# Side-chain swaps in a nanobody directed at a VTC domain-containing protein

Target, a VTC domain-containing protein from Methanomicrobia: MMKTSPTPLSSLPAELERFEKITLEELKNSDAQLLNRKERKFLMTRAQFSELLTGLSGSYRVLEIDHSRMSRYSTDYYDTDSFLTYLQHHNGKANRFKLRVRHYLSSGDSYLEIKEKRNTGNTMKRRIPVEGDTKLSEPAPEAFLSSAFPYDYRAFHPVLTTDYTRVTLVARDHPERITFDLDLSFQTDECEYSYPDVVVGEIKHNCPLRQSPAGALLHTLGIRSTSFSKYCTGISLTRTQVKHNRFKKNLLLLDKLSRGGTCIC

Starting nanobody (VHH) binder: EVQLVESGGGLVQPGGSLTLSCAASGFTISSYDMAWYRQAPGKKRELVAGITLEGKTAYMDSVKGRFTISRDNAKNSVYLQMNSLRAEDTAVYYCATWGGKLDLAGMVWGQGTLVTVSS

The site centred on a target strand running from Met124 to Pro129, rich in basic residues. It was flanked by a helix bearing target Ala143, Phe144 and Ser147, and by a leucine-rich stretch from target Leu24 to Leu35. Residues are numbered sequentially along each chain, not by an antibody scheme. All structures and outcomes here were computed, and none was measured.

Candidate 1. Swapping Glu54 to Tyr in CDR2 and Trp98 to Phe in CDR3 left the binder's predicted hold far looser than that of the starting design. Glu54 had formed salt bridges with target Arg118 and Arg126, while Trp98 had paired its backbone with target Arg127 and rested against Ile128 and Phe144. The candidate could not be placed reliably on the target, so its contacts were unknown. Removing an acid from beside two arginines was a plausible cost, but neither swap was isolated.

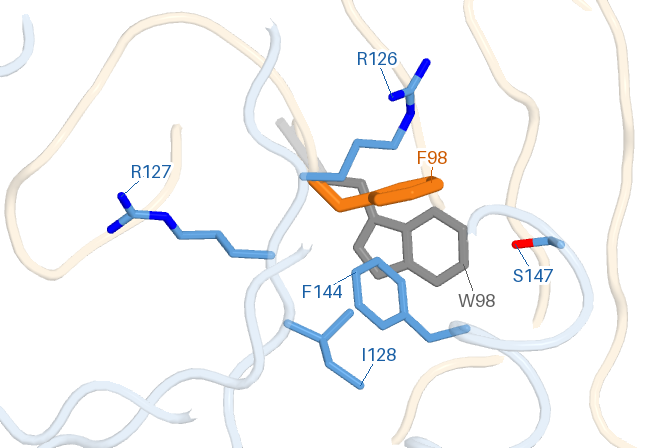
Trp98 to Phe near target Arg127, Ile128 and Phe144, with the old side chain gray, the new one orange and target residues blue. Here and below, any dashes link polar atoms that lie close in one sampled model; only those that persist from model to model count as bonds in the text.

Candidate 2. With Ala58 swapped to Tyr in CDR2, predicted binding appeared diminished. Alanine had sat against target Ala143, whereas tyrosine lay against target Ser147, and binder Thr52 lost its own contact with that serine. In this setting, the ring may have displaced existing contacts without adding much.

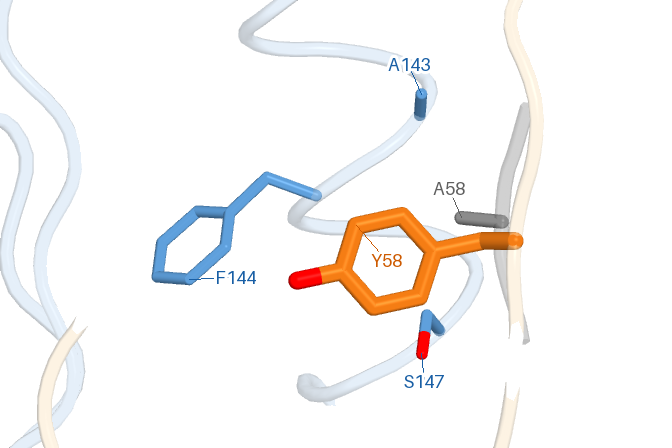
Ala58 to Tyr beside target Ala143, Phe144 and Ser147.

Candidate 3. Under the CDR3 swap of Gly100 to Leu, modelled affinity moved downward. Glycine had made a backbone-to-backbone hydrogen bond with target Lys125. Leucine lost that bond and only grazed target Asp31 and Lys125, suggesting that it offered too little packing in return.

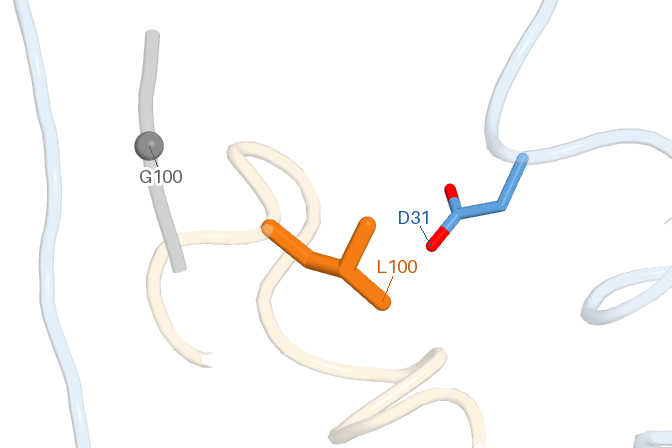
Gly100 to Leu near target Asp31, with the old binder laid onto the new pose.

Candidate 4. For Asp33 to Tyr in CDR1 with Thr52 to Val in CDR2, the prediction was far worse binding. Tyr33 spread across target Arg126, Arg127, Ile128 and Phe144, but gave up the aspartate's salt bridge to Arg126. Val52 scarcely reached target Ser147, where threonine had rested. The binder also shifted, drawing its Leu53 off target Met124 and its Met60 off target Pro139 and Ala140. The added aromatic contact apparently could not offset these losses.

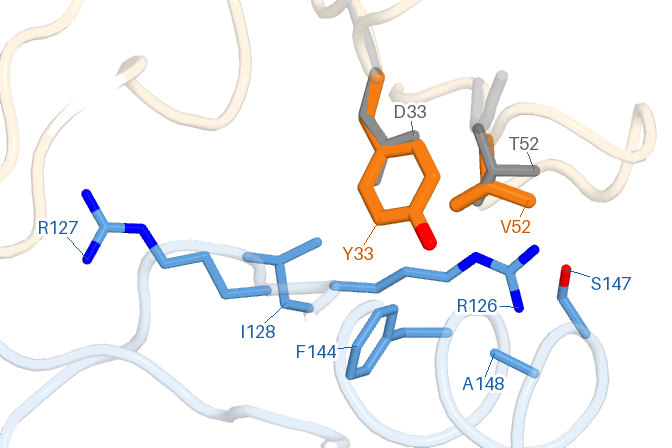
Asp33 to Tyr and Thr52 to Val near target Arg126, Ile128, Phe144 and Ser147, with the old binder laid onto the new pose.

Candidate 5. Swapping Met107 to Trp in CDR3 appeared to impair predicted binding. Tryptophan kept methionine's contacts with target Tyr111 and Pro129, and added Arg127, Ile128 and a backbone hydrogen bond to Lys28. Binder Thr52 again left target Ser147, but the contacts did not clearly explain the decline.

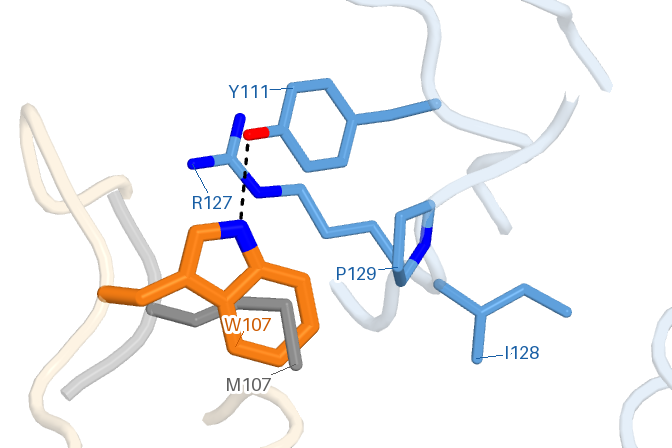
Met107 to Trp among target Tyr111, Arg127, Ile128 and Pro129.

Candidate 6. Swapping Ser31 to Ile in CDR1 and Lys101 to Leu in CDR3 left the modelled hold looser. Isoleucine settled against target Leu35, which serine had only brushed, and leucine met target Met124 as lysine had. Apart from binder Thr52 parting from target Ser147, the contacts offered no explanation. The starting sequence remained the best design so far.

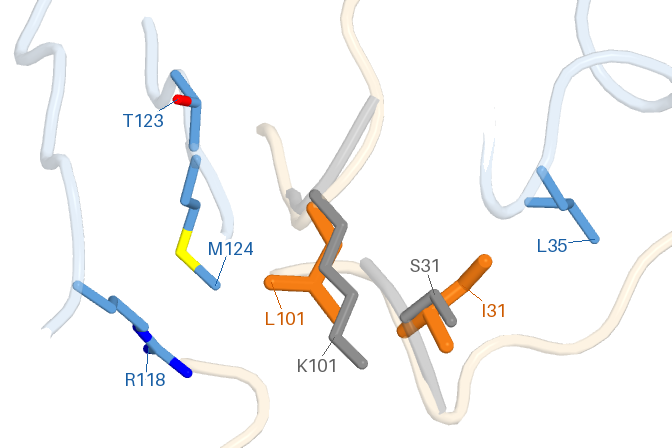
Ser31 to Ile and Lys101 to Leu with target Leu35, Arg118, Thr123 and Met124.

Candidate 7. In the presence of Tyr32 to Phe in CDR1 and Ala105 to Tyr in CDR3, computed binding appeared enhanced. Tyr105 kept alanine's backbone hydrogen bond to target Asp31, nestled among target Leu24, Leu27 and Leu63, and hydrogen-bonded to target Tyr73. Phe32 lost the contact with target Leu35, while binder Asp103 gained a salt bridge to target Arg127. Covering the leucine cluster with a ring was a plausible source of the gain, although the swaps were not separated. Both were carried forward.

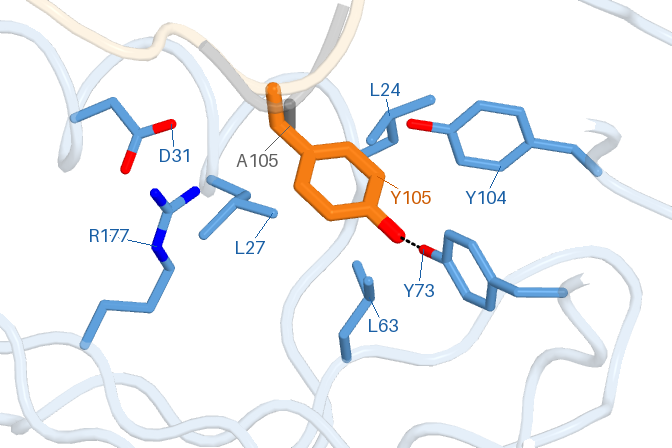
Ala105 to Tyr among target Leu24, Leu27, Asp31, Leu63 and Tyr73.

Candidate 8. Under the swap of Tyr105 to Pro, predicted affinity moved upward from candidate 7. Proline stayed against target Leu24 and exchanged the tyrosine's other contacts for target Ile65 and Tyr104. Binder Asp103 gained a backbone hydrogen bond to target Tyr73 and a salt bridge to Arg166, and binder Phe32 met target Leu35, although binder Val2, Lys101 and Leu102 lost contacts. Proline restricts the backbone and may have favored a useful CDR3 shape in this background. The swap was kept.

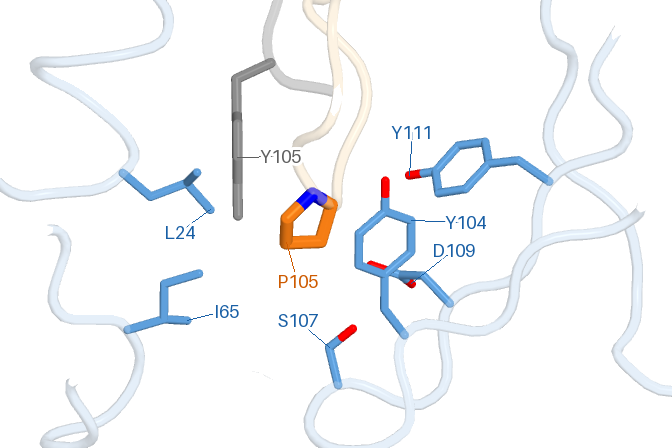
Tyr105 to Pro near target Leu24, Ile65 and Tyr104, with the old binder laid onto the new pose.

Candidate 9. For Gly26 to Phe in CDR1 with Leu104 to Glu in CDR3, the expected result was much worse binding than candidate 8. Phe26 found no stable partner. Glu104 remained against target Leu24 and Leu27 and gained a hydrogen bond to target Thr168 and a salt bridge to Arg177, but lay close to the negatively charged target Asp31. Placing a carboxylate among leucines and near another acid may have cost more than those bonds returned. Binder Phe32, Thr52 and Pro105 also lost contacts.

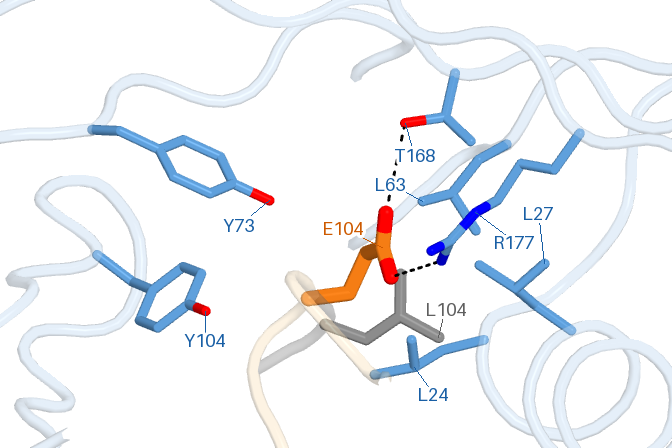
Leu104 to Glu among target Leu24, Leu27, Leu63, Thr168 and Arg177.

Candidate 10. Swapping Ala58 to Tyr and Trp98 to Asn appeared to improve modelled binding over candidate 8. Tyr58 now lay across target Ala143, Phe144 and Ser147. Asn98 gave up tryptophan's packing against target Ile128 and Phe144 and hydrogen-bonded to both the backbone and side chain of target Arg127. Because Tyr58 alone had been unfavorable in candidate 2, removing tryptophan may have freed Phe144 for it, though the backgrounds also differed at binder positions 32 and 105. Both swaps entered the best design so far.

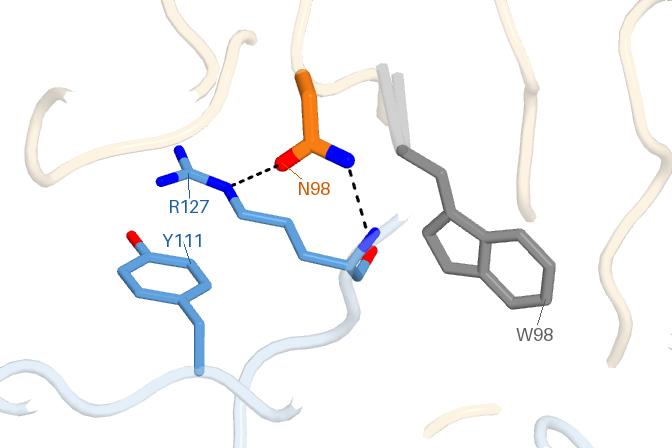
Trp98 to Asn near target Tyr111 and Arg127, with the old binder laid onto the new pose.

Candidate 11. Swapping Pro105 to Tyr left the predicted hold about as it was in candidate 10. Tyrosine lay against target Leu24 and Leu27, where proline had touched target Ile65, Tyr104 and Asp109. The binder shifted, losing contacts at its Phe32 and Thr52 but pairing the backbones of its Asn98 and Gly100 with the target strand. These changes may have balanced, and proline's earlier advantage seemed to depend on context. Proline was retained.

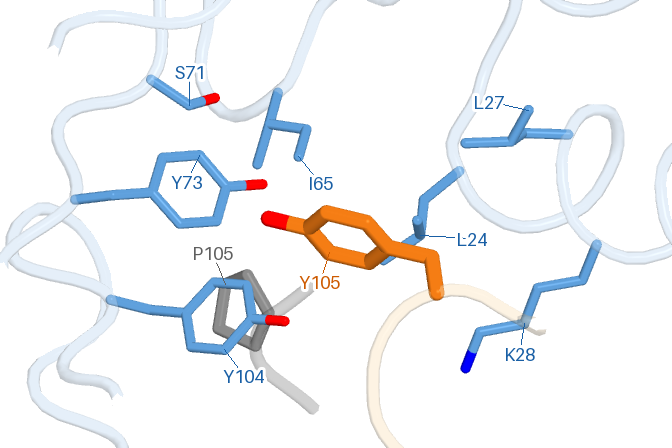
Pro105 to Tyr near target Leu24, Leu27, Ile65 and Tyr104, with the old binder laid onto the new pose.

Candidate 12. With Gly100 swapped to Phe, computed binding appeared essentially unaffected. Glycine had only skirted target Leu34 and Arg177, and phenylalanine merely brushed target Lys28 and Asp31. Unlike in candidate 3, there was no backbone bond from this position to target Lys125 to lose, which may explain why bulk was tolerated. The swap was not kept.

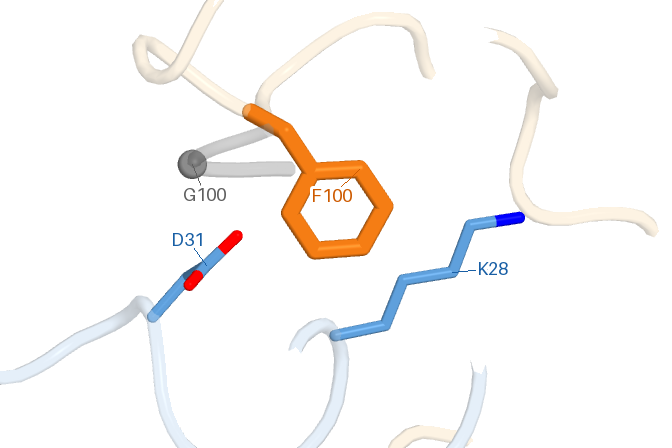
Gly100 to Phe near target Lys28 and Asp31.

Candidate 13. Under the swaps of Asp33 to Met and Leu104 to Trp, expected affinity moved downward. Methionine touched target Arg126 and Phe144 but could not maintain the salt bridge to Arg126. Tryptophan met target Leu27 instead of Leu24 and lost leucine's backbone hydrogen bonds to target Tyr104 and Arg127. Both swaps traded polar bonds for nonpolar bulk, and either could have caused the decline.

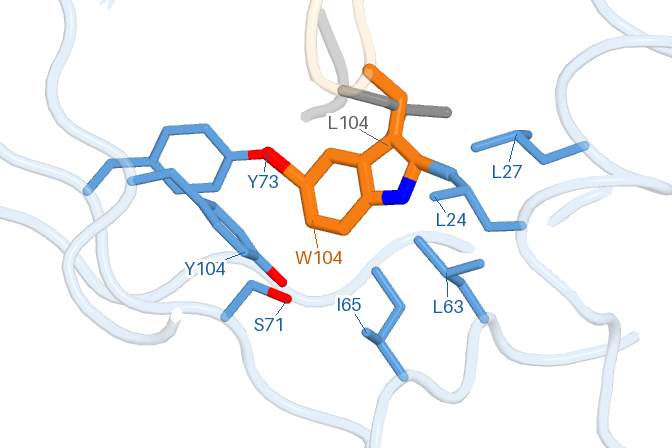
Leu104 to Trp among target Leu24, Leu27, Tyr73 and Tyr104.

Candidate 14. For Lys101 to Leu with Pro105 to Ala, the prediction was little change in binding. Lysine had hydrogen-bonded to the backbone of target Leu27, whereas leucine lay against target Met124. Alanine left proline's partners for target Leu27 and a backbone hydrogen bond to target Asp31. CDR3 seemed able to find alternative contacts of similar value, and candidate 10 remained the best design so far.

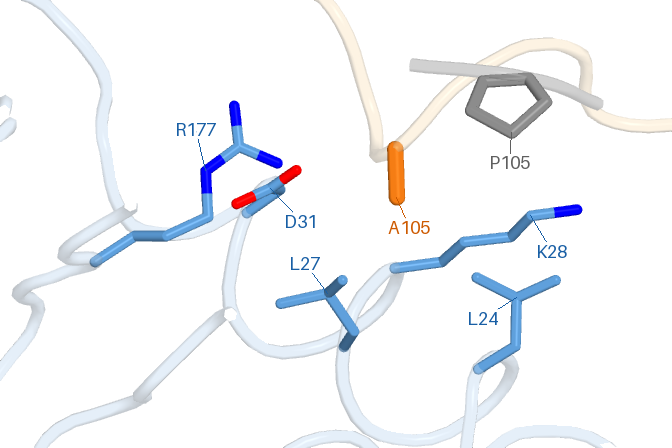
Pro105 to Ala near target Leu24, Leu27 and Asp31, with the old binder laid onto the new pose.

Candidate 15. Swapping Glu54 to Asp appeared to have no real effect on predicted binding. The shorter acid preserved the salt bridges to target Arg118 and Arg126, although binder Lys56 and Asp103 lost hydrogen bonds. Together with candidate 1, this suggested that charge mattered more than length here. Glutamate stayed.

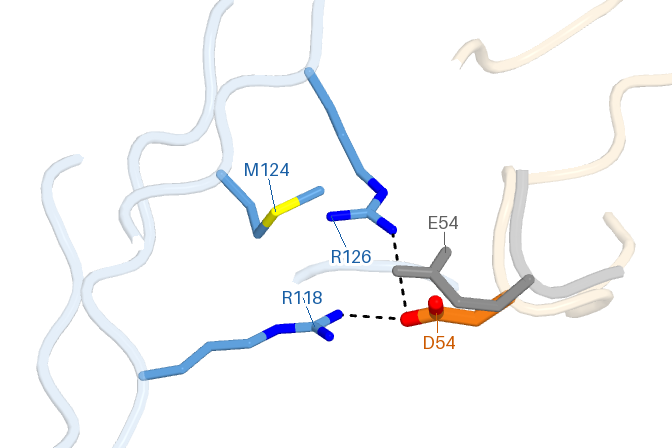
Glu54 to Asp beside target Arg118, Met124 and Arg126.

Candidate 16. Swapping Tyr58 to Arg left the computed hold looser than in candidate 10. Arginine touched the same target residues, Ala143, Phe144 and Ser147, so the contacts alone did not explain the result. A flexible, charged side chain may have suited this largely nonpolar patch less well than a ring.

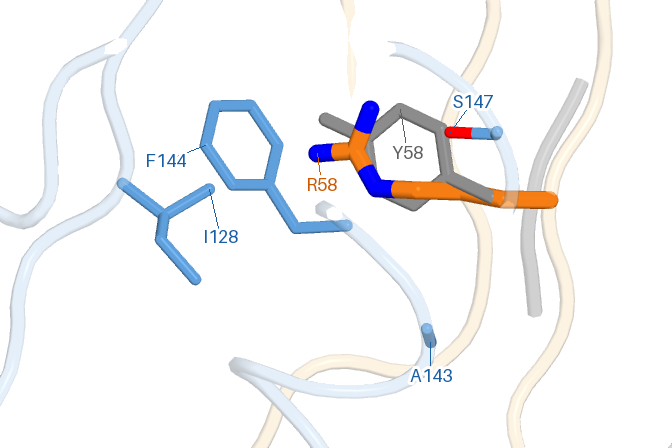
Tyr58 to Arg beside target Ile128, Ala143, Phe144 and Ser147.

Candidate 17. In the presence of Tyr58 to Gly in CDR2 and Leu102 to Trp in CDR3, modelled binding appeared greatly diminished. Glycine hardly reached the target helix that tyrosine had covered. Leu102 had lain along target Lys125 and Arg127, with backbone hydrogen bonds to both, whereas tryptophan rested against target Asp31. The candidate probably weakened its attachment to helix and strand together, though each swap's share was unknown.

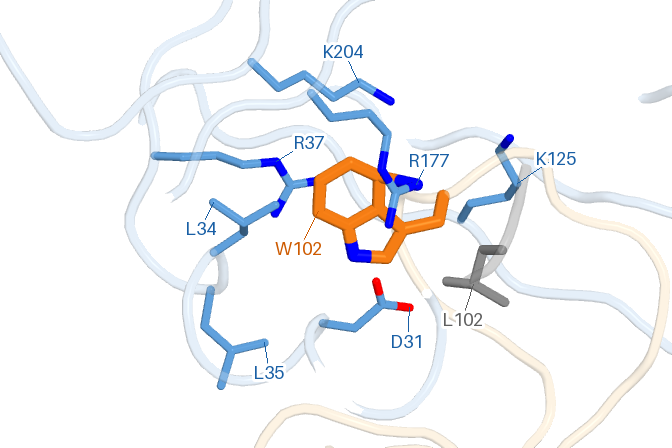
Leu102 to Trp near target Asp31, Leu34, Leu35 and Lys125.

Candidate 10 was the best design overall, with far better predicted binding than the start and a confidently modelled interface. Its net swaps were Tyr32 to Phe, Ala58 to Tyr, Trp98 to Asn and Ala105 to Pro.

Final binder: EVQLVESGGGLVQPGGSLTLSCAASGFTISSFDMAWYRQAPGKKRELVAGITLEGKTYYMDSVKGRFTISRDNAKNSVYLQMNSLRAEDTAVYYCATNGGKLDLPGMVWGQGTLVTVSS

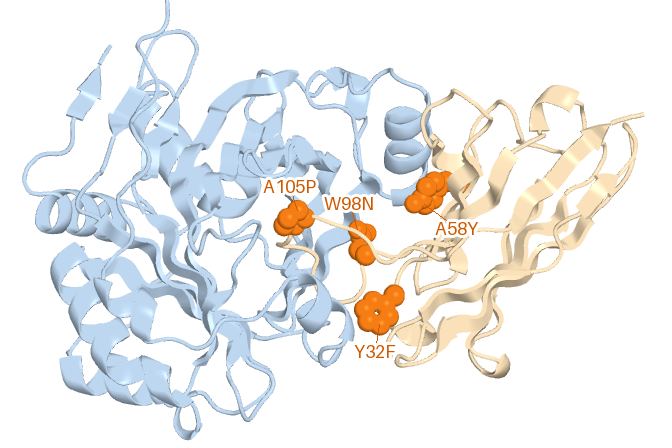
The final complex, with the target pale blue, the binder pale orange and side chains that differ from the start as orange spheres.

Against this target, the predictions favored acids facing the basic residues: binder Asp33 at target Arg126, and Glu or Asp at binder position 54 at target Arg118 and Arg126. Binder Asp103, never swapped, bridged to target Arg177 and Lys204. They also favored a CDR3 hydrogen-bonded to the target strand through binder Asn98 and the backbones of Leu102 and Leu104, with Tyr58 covering the target helix when accompanied by Asn98. Moderate nonpolar side chains suited binder position 104, beside target Leu24, and position 107, beside target Tyr111 and Pro129. Binder position 105 ultimately accepted proline or tyrosine about equally.

The predictions disfavored arginine at binder position 58 and tryptophan at 107. They also disfavored, on evidence from paired swaps only, removing the acids at 33 or 54, or placing glycine at 58, glutamate at 104, or tryptophan at 102 or 104. Extra contact from a larger side chain was no reliable guide to better predicted binding, especially where it displaced a salt bridge or backbone hydrogen bond.